Designing a nanobody against a DUF721 domain-containing protein

The target was a DUF721 domain-containing protein from Acidobacteriota.

Target sequence: MKQSRPVARQPQNALNQYVAALEEVYPAAKGRAHITVRSDNRVMVSVPLPTRVRERMRLFDQMAEVGTKLLLETDQYIILSGQ

Starting nanobody, numbered sequentially rather than by an antibody scheme: EVQLVESGGGLVQPGGSLRLSCAASGSIFNIIAMAWYRQAPGKGRELVAGITSAGSTNYADSVKGRFTISRDNAKNTLYLQMNSLRPEDTAVYYCAFAILRRASSKYKTYWGQGTLVTVSS

Structure prediction before any mutation:
Amino acid sequence: MKQSRPVARQPQNALNQYVAALEEVYPAAKGRAHITVRSDNRVMVSVPLPTRVRERMRLFDQMAEVGTKLLLETDQYIILSGQ
Amino acid sequence: EVQLVESGGGLVQPGGSLRLSCAASGSIFNIIAMAWYRQAPGKGRELVAGITSAGSTNYADSVKGRFTISRDNAKNTLYLQMNSLRPEDTAVYYCAFAILRRASSKYKTYWGQGTLVTVSS
Repeated sequence: MKQSRPVARQPQNALNQYVAALEEVYPAAKGRAHITVRSDNRVMVSVPLPTRVRERMRLFDQMAEVGTKLLLETDQYIILSGQ
Repeated sequence: EVQLVESGGGLVQPGGSLRLSCAASGSIFNIIAMAWYRQAPGKGRELVAGITSAGSTNYADSVKGRFTISRDNAKNTLYLQMNSLRPEDTAVYYCAFAILRRASSKYKTYWGQGTLVTVSS
């Protein structure tokens, strides 16, 4: 594995960590994520969202913390969205 | 360009307190997240505490209850209040801001140069 500080050269490592965290807290996402990489370096992870509002809000909150950590550590901005 | 400057480090005895500051300057349109990281000699850099633009905070387990992250949005300044300091808190402390620069559609993380905290008898 590369040990140098990445300059946004390995977006797949951050994406893999994000999806793994998503599947841990929301197992229904397994195998159902659709990935779009935008030209502004934002990565959209789209999944079928929980139908209950409180579950959906908790999921967005949890994944915002994961996304924030990855943004600070890898410069990769990954966002959860619905299908 | 954006610059981050940390201050407030120093030598302190176990059980003591320090307050770190990190001021951001430059062409800043939006700050998404701010955090403190630390790196002890011979170790990797680790997250100590973070705060989002919405104000949500998180802390490493090793500092919960002893450290408090806060910010002053008017001054683009991040703080870390460190209480009940222990020798294992000895490290270089770095601030990091995830920032959208003016006239840019891309976010980027900026890091300060670091401020040394030494906790020793």

All structures and binding outcomes here were computed predictions, and none was measured.

The first round replaced T with I at binder position 109, in CDR3. T109 lay against target L72 and hydrogen bonded to target D75 and the backbone of L71. With this replacement, the predicted complex seemed far more loosely bound, and it was dropped. The variant could not be placed reliably on the target. Isoleucine branches like threonine but has no hydroxyl, so the lost hydrogen bonding was a likely cause.

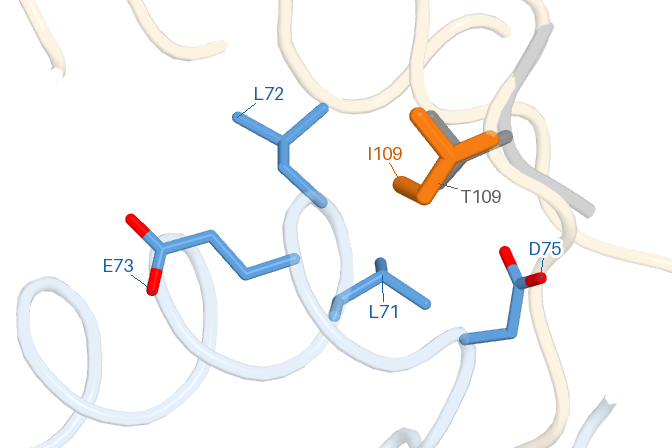
T to I at 109, overlaid on the earlier pose near target L71, L72, E73 and D75, with the old side chain gray, the new one orange and target residues blue. These views use one predicted model apiece and draw its polar contacts as dashes; only those that persist from model to model count as bonds in the text.

The next round tried S to D at position 105 in CDR3, where the serine only grazed target D40. Predicted binding stayed put, and the serine was retained. D105 made no lasting contact with the target, which probably explained why a negative charge was tolerated.

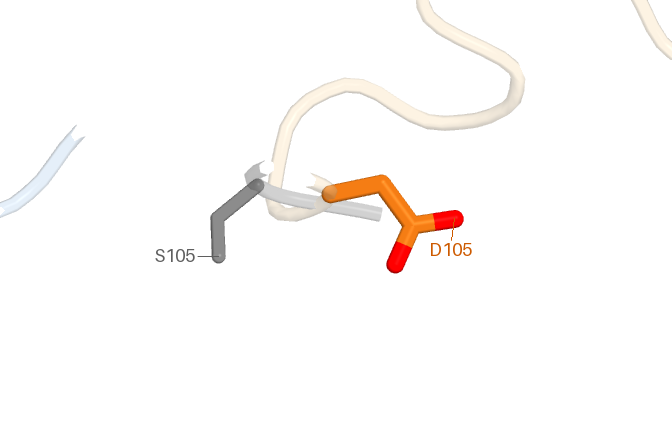
S to D at 105, with the old binder overlaid on the new pose and no target residue close enough to draw.

Then came T to D at position 109, again removing the threonine that touched target L71, L72 and D75. By the prediction, this was a loss for binding, and it was set aside. No dependable binding arrangement emerged. Aspartate is polar, but it normally cannot donate a side-chain hydrogen bond, and its charge may have repelled target D75.

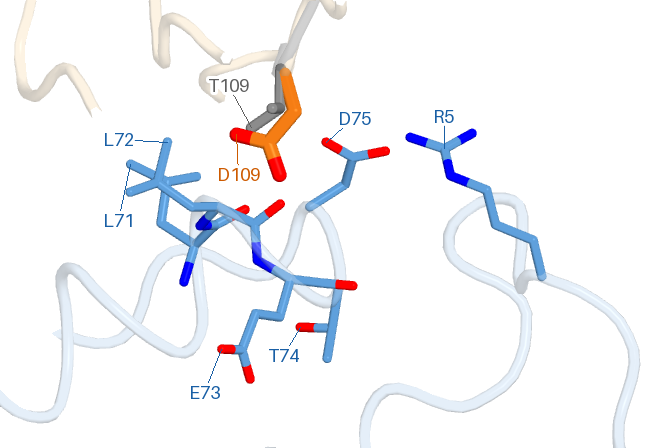
T to D at 109, overlaid on the earlier pose near target L71, L72 and D75.

Another CDR3 replacement was F to D at position 97, whose ring just brushed target L72. The modelled complex seemed more loosely bound, so F97 stayed. The variant's placement was uncertain. So light a contact hardly explained the loss, and the ring may instead have supported the shape of CDR3.

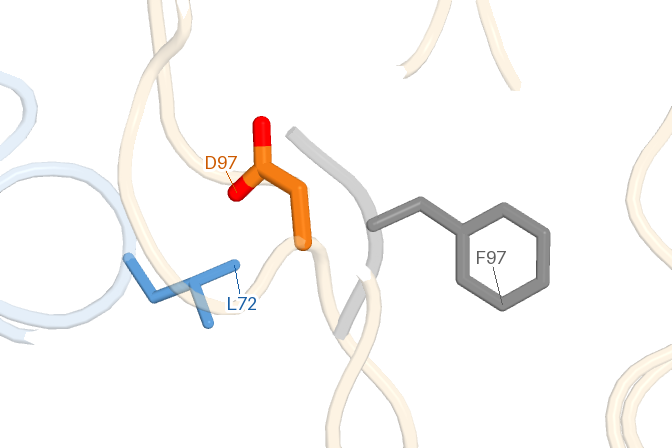
F to D at 97, overlaid on the earlier pose beside target L72.

The following round made T to Y at position 109, exchanging the small residue beside target L71, L72 and D75 for an aromatic one. Predicted binding went down sharply, and the starting sequence remained the working design. Again, no trustworthy pose was found. Tyrosine has a hydroxyl, but it sits at the end of a large ring, probably too far out to do the same job.

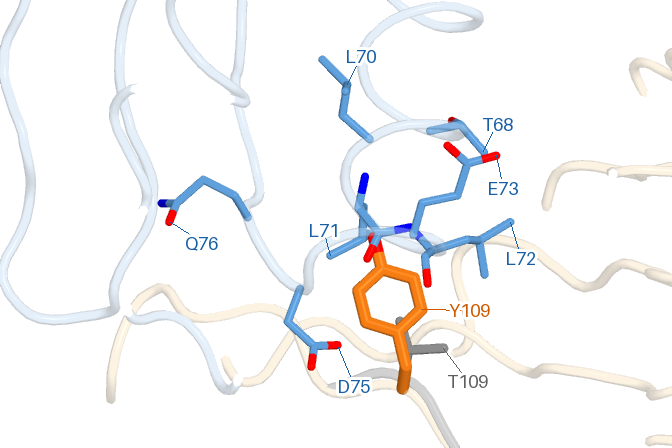
T to Y at 109, overlaid on the earlier pose near target L71, L72 and D75.

Two CDR3 replacements then came together, S to T at position 104 and T to S at position 109. S104 had no persistent target contact, while T109 engaged target L71, L72 and D75. The pair was a predicted gain for binding and entered the working design. S109 kept the contacts with L72 and D75, but bonded to the backbone of L72 instead of L71. T104 grazed target N41, the backbone of binder S105 hydrogen bonded to N41, and binder Y107 settled against N41 and L71. Keeping a compact hydroxyl while shedding a methyl may have let the loop sit better, though neither replacement could be credited alone.

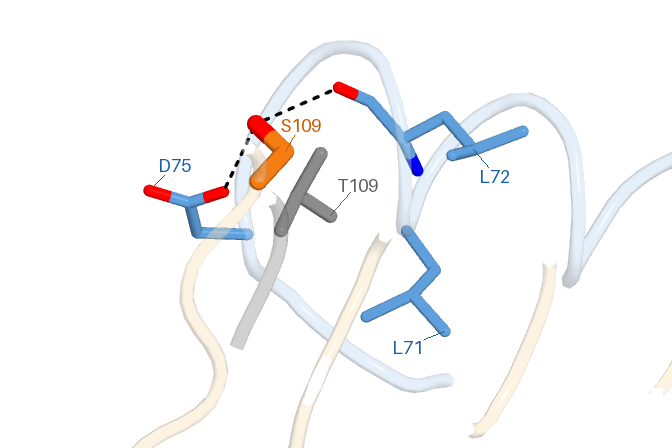
T to S at 109, with target L71, L72 and D75.

The next pair was N to K at position 58 in CDR2 and T to Y at position 104. N58 rested against target E65, and T104 lightly touched target N41. Together they left the predicted complex far more loosely bound, and both were discarded. K58 formed a salt bridge with E65, but the binder shifted, Y104 found no regular partner, and binder Y107 left N41. The salt bridge apparently did not make up for the disturbance, which either replacement could have caused.

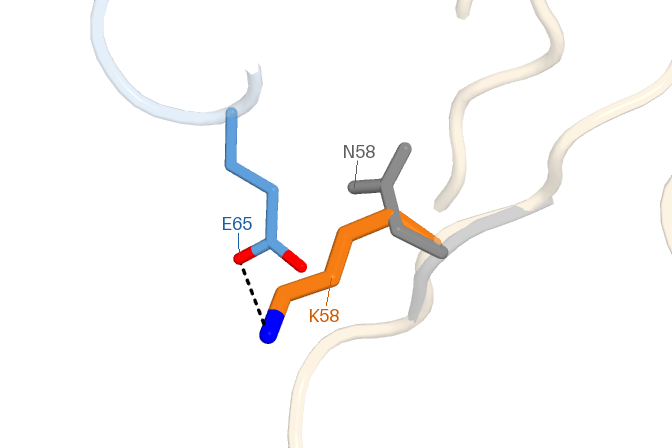
N to K at 58 beside target E65, with the old binder overlaid on the new pose.

Another round combined I to M at position 32 in CDR1 with S to Y at position 109. I32 lay against target L71 and Y77, and S109 hydrogen bonded to target D75 and the L72 backbone. Computed binding fell steeply, and neither was kept. The binder adopted a different pose, with M32 only skimming Y77 and Y109 lacking a stable contact. Tyrosine at 109 had already fared badly alone and was the likelier cause, leaving the effect of methionine unknown.

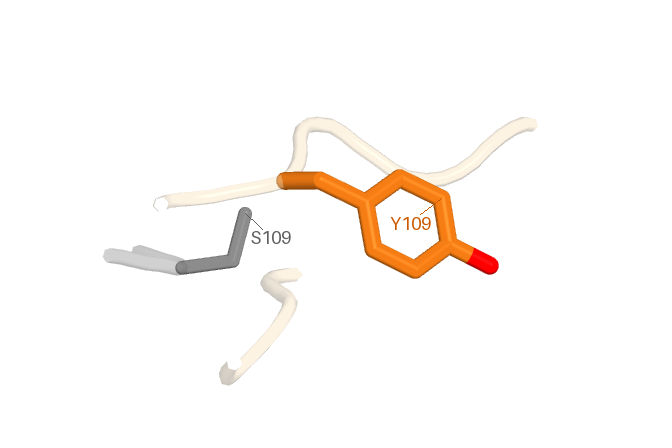
S to Y at 109, with the old binder overlaid on the new pose and no target residue near enough to show.

Position 32 was then changed alone, I to F, replacing the side chain that met target L71 and Y77. This counted as a predicted loss for binding, and I32 stayed. F32 touched the same residues, but the pose moved. Binder R45 reached target P6, while binder S105 and Y107 lost their contacts with target N41. The larger ring probably fitted only by displacing the binder.

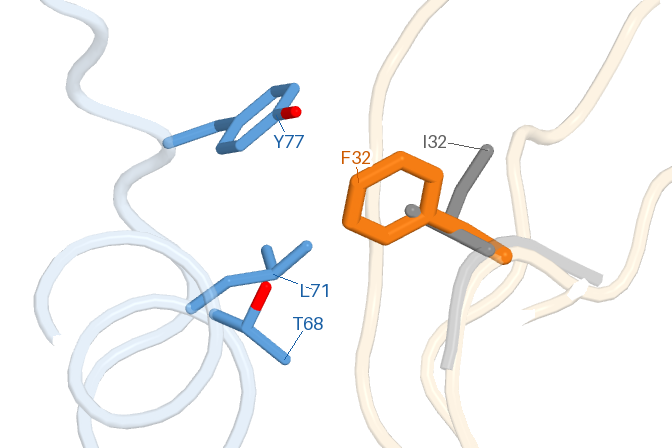
I to F at 32 near target T68, L71 and Y77, with the old binder overlaid on the new pose.

Next door in CDR1 came A to V at position 33, where the alanine only just reached target T68 and L72. With valine, the modelled complex seemed more tightly bound, and this became the working design. V33 pressed against target L71. Binder L47 gained contact with T68, binder N58 hydrogen bonded to T68, and binder A96 met L72, although the backbone of binder S109 lost its bond to D75. The extra methyl groups probably filled space beside the target helix and seated the neighbouring residues more snugly.

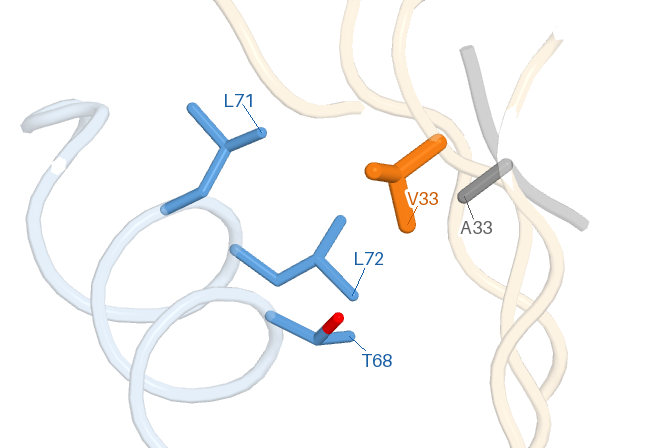
A to V at 33, with target T68, L71 and L72.

The next replacement was Y to D at position 107 in CDR3. Y107 hydrogen bonded to the backbone of target D40 and lay against target N41, L71, D75 and Y77. Predicted binding dropped heavily, so the tyrosine remained. The variant had no well-defined position on the target. Aspartate presumably could not span that broad surface, and it would have brought negative charge near D40 and D75.

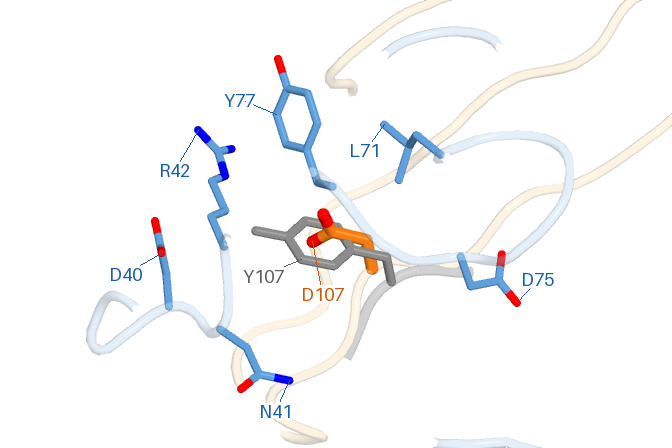
Y to D at 107, with target D40, N41, R42, L71, D75 and Y77.

Then came S to L at position 109, where the serine touched target L72 and hydrogen bonded to its backbone and to target D75. The prediction made this a large loss for binding, and it was rejected. No reliable pose was obtained. Leucine added bulk and removed the hydroxyl, fitting the inference that this site needed a small hydrogen-bond donor.

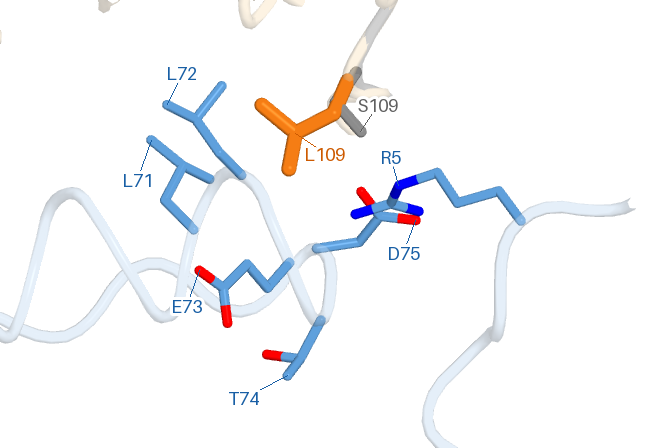
S to L at 109, overlaid on the earlier pose near target L71, L72 and D75.

F to D at position 97 was tried again on the current working design, where F97 still only brushed target L72. The predicted complex seemed much more loosely bound, and F97 was kept. Once more the variant could not be placed with confidence. Direct contacts did not account for this, but a similar result in both backgrounds suggested a structural role for the ring or a poor setting for a charge.

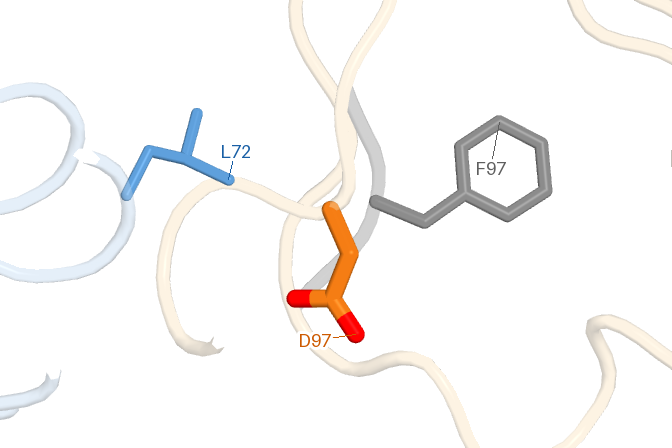
F to D at 97, overlaid on the earlier pose next to target L72.

The following round paired V to I at position 33 with N to G at position 58. V33 sat against target L71, while N58 touched target E65 and hydrogen bonded to target T68. Modelled binding went down a long way, and the pair was dropped. I33 reached both T68 and L71, but G58 had no consistent contact and binder A96 parted from target L72. Losing the asparagine's hydrogen bond and crowding the helix with isoleucine were both plausible causes, and this round could not separate them.

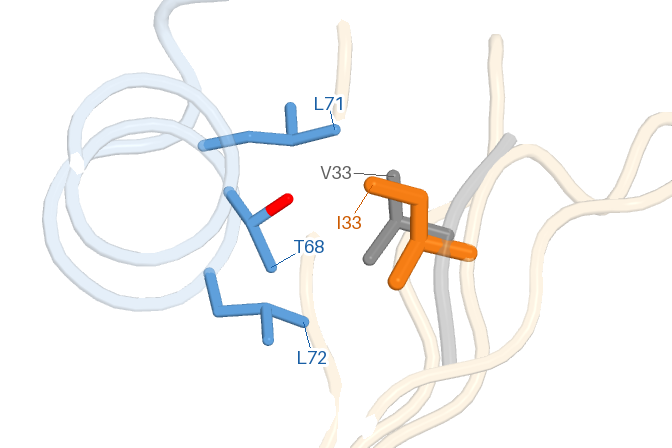
V to I at 33, with target T68, L71 and L72.

Back in CDR3 came L to F at position 100, where the leucine made a glancing contact with target D40. This was a non-event for predicted binding, and L100 stayed. F100 leaned on D40, while binder S105 lost its contact with that residue. Binder V33 gained target L72, and the backbone of binder S109 regained its bond to target D75. These changes may have roughly cancelled, and an aromatic ring has little to offer an aspartate.

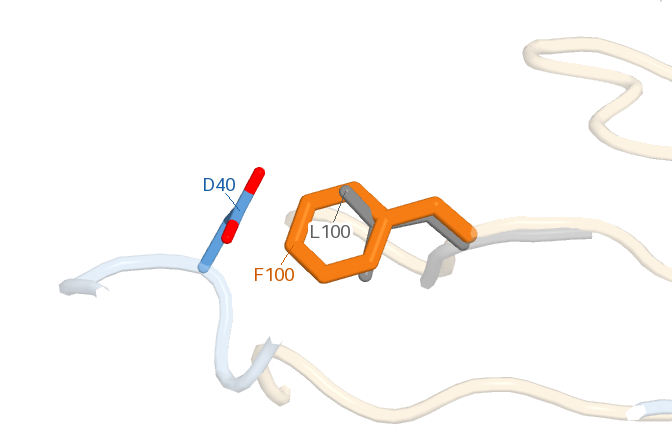
L to F at 100, with target D40.

Another round made I to V at position 32, shortening the side chain that lay against target L71 and Y77. The computed complex seemed more tightly bound, and the valine was carried forward. V32 kept Y77 but gave up L71, and binder V33 now reached Y77 as well. Since phenylalanine had fared worse here, a smaller side chain probably let CDR1 settle more comfortably against the target.

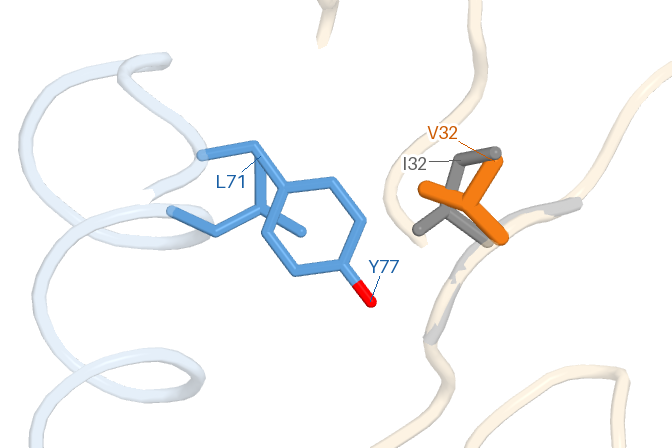
I to V at 32, with target L71 and Y77.

That design was the best overall, carrying I to V at 32, A to V at 33, S to T at 104 and T to S at 109. It was predicted to bind far better than the start, with a confidently modelled interface.

Final sequence: EVQLVESGGGLVQPGGSLRLSCAASGSIFNIVVMAWYRQAPGKGRELVAGITSAGSTNYADSVKGRFTISRDNAKNTLYLQMNSLRPEDTAVYYCAFAILRRATSKYKSYWGQGTLVTVSS

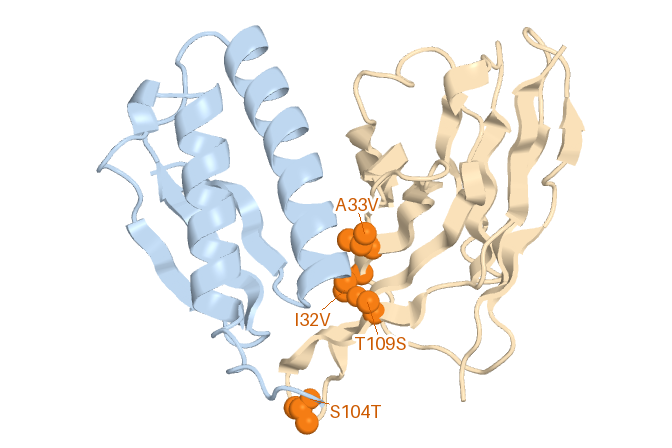
The whole final complex, with the target pale blue, the binder pale orange and the side chains that differ from the start as orange spheres.

The predictions favored a binder that covered target L71 and L72, on a helix, and Y77, on a strand, with compact nonpolar side chains. Binder V32, V33, A96 and A98 did this, helped by framework W111. Further support came from binder Y37 hydrogen bonding to target E73, binder L47 lying along target E65, T68 and K69, and binder N58 bonding to target T68, although their separate contributions were not isolated.

In CDR3, the predictions favored a small hydroxyl residue at 109, serine or threonine, facing target D75, and tyrosine at 107 to link the target's D40 and N41 to L71 and Y77. They also favored keeping F97 despite its slight contact, while positions 100 and 105 tolerated the replacements tried. They argued against bulky, nonpolar or acidic residues at 109, aspartate at 97 or 107, and a large ring at 32.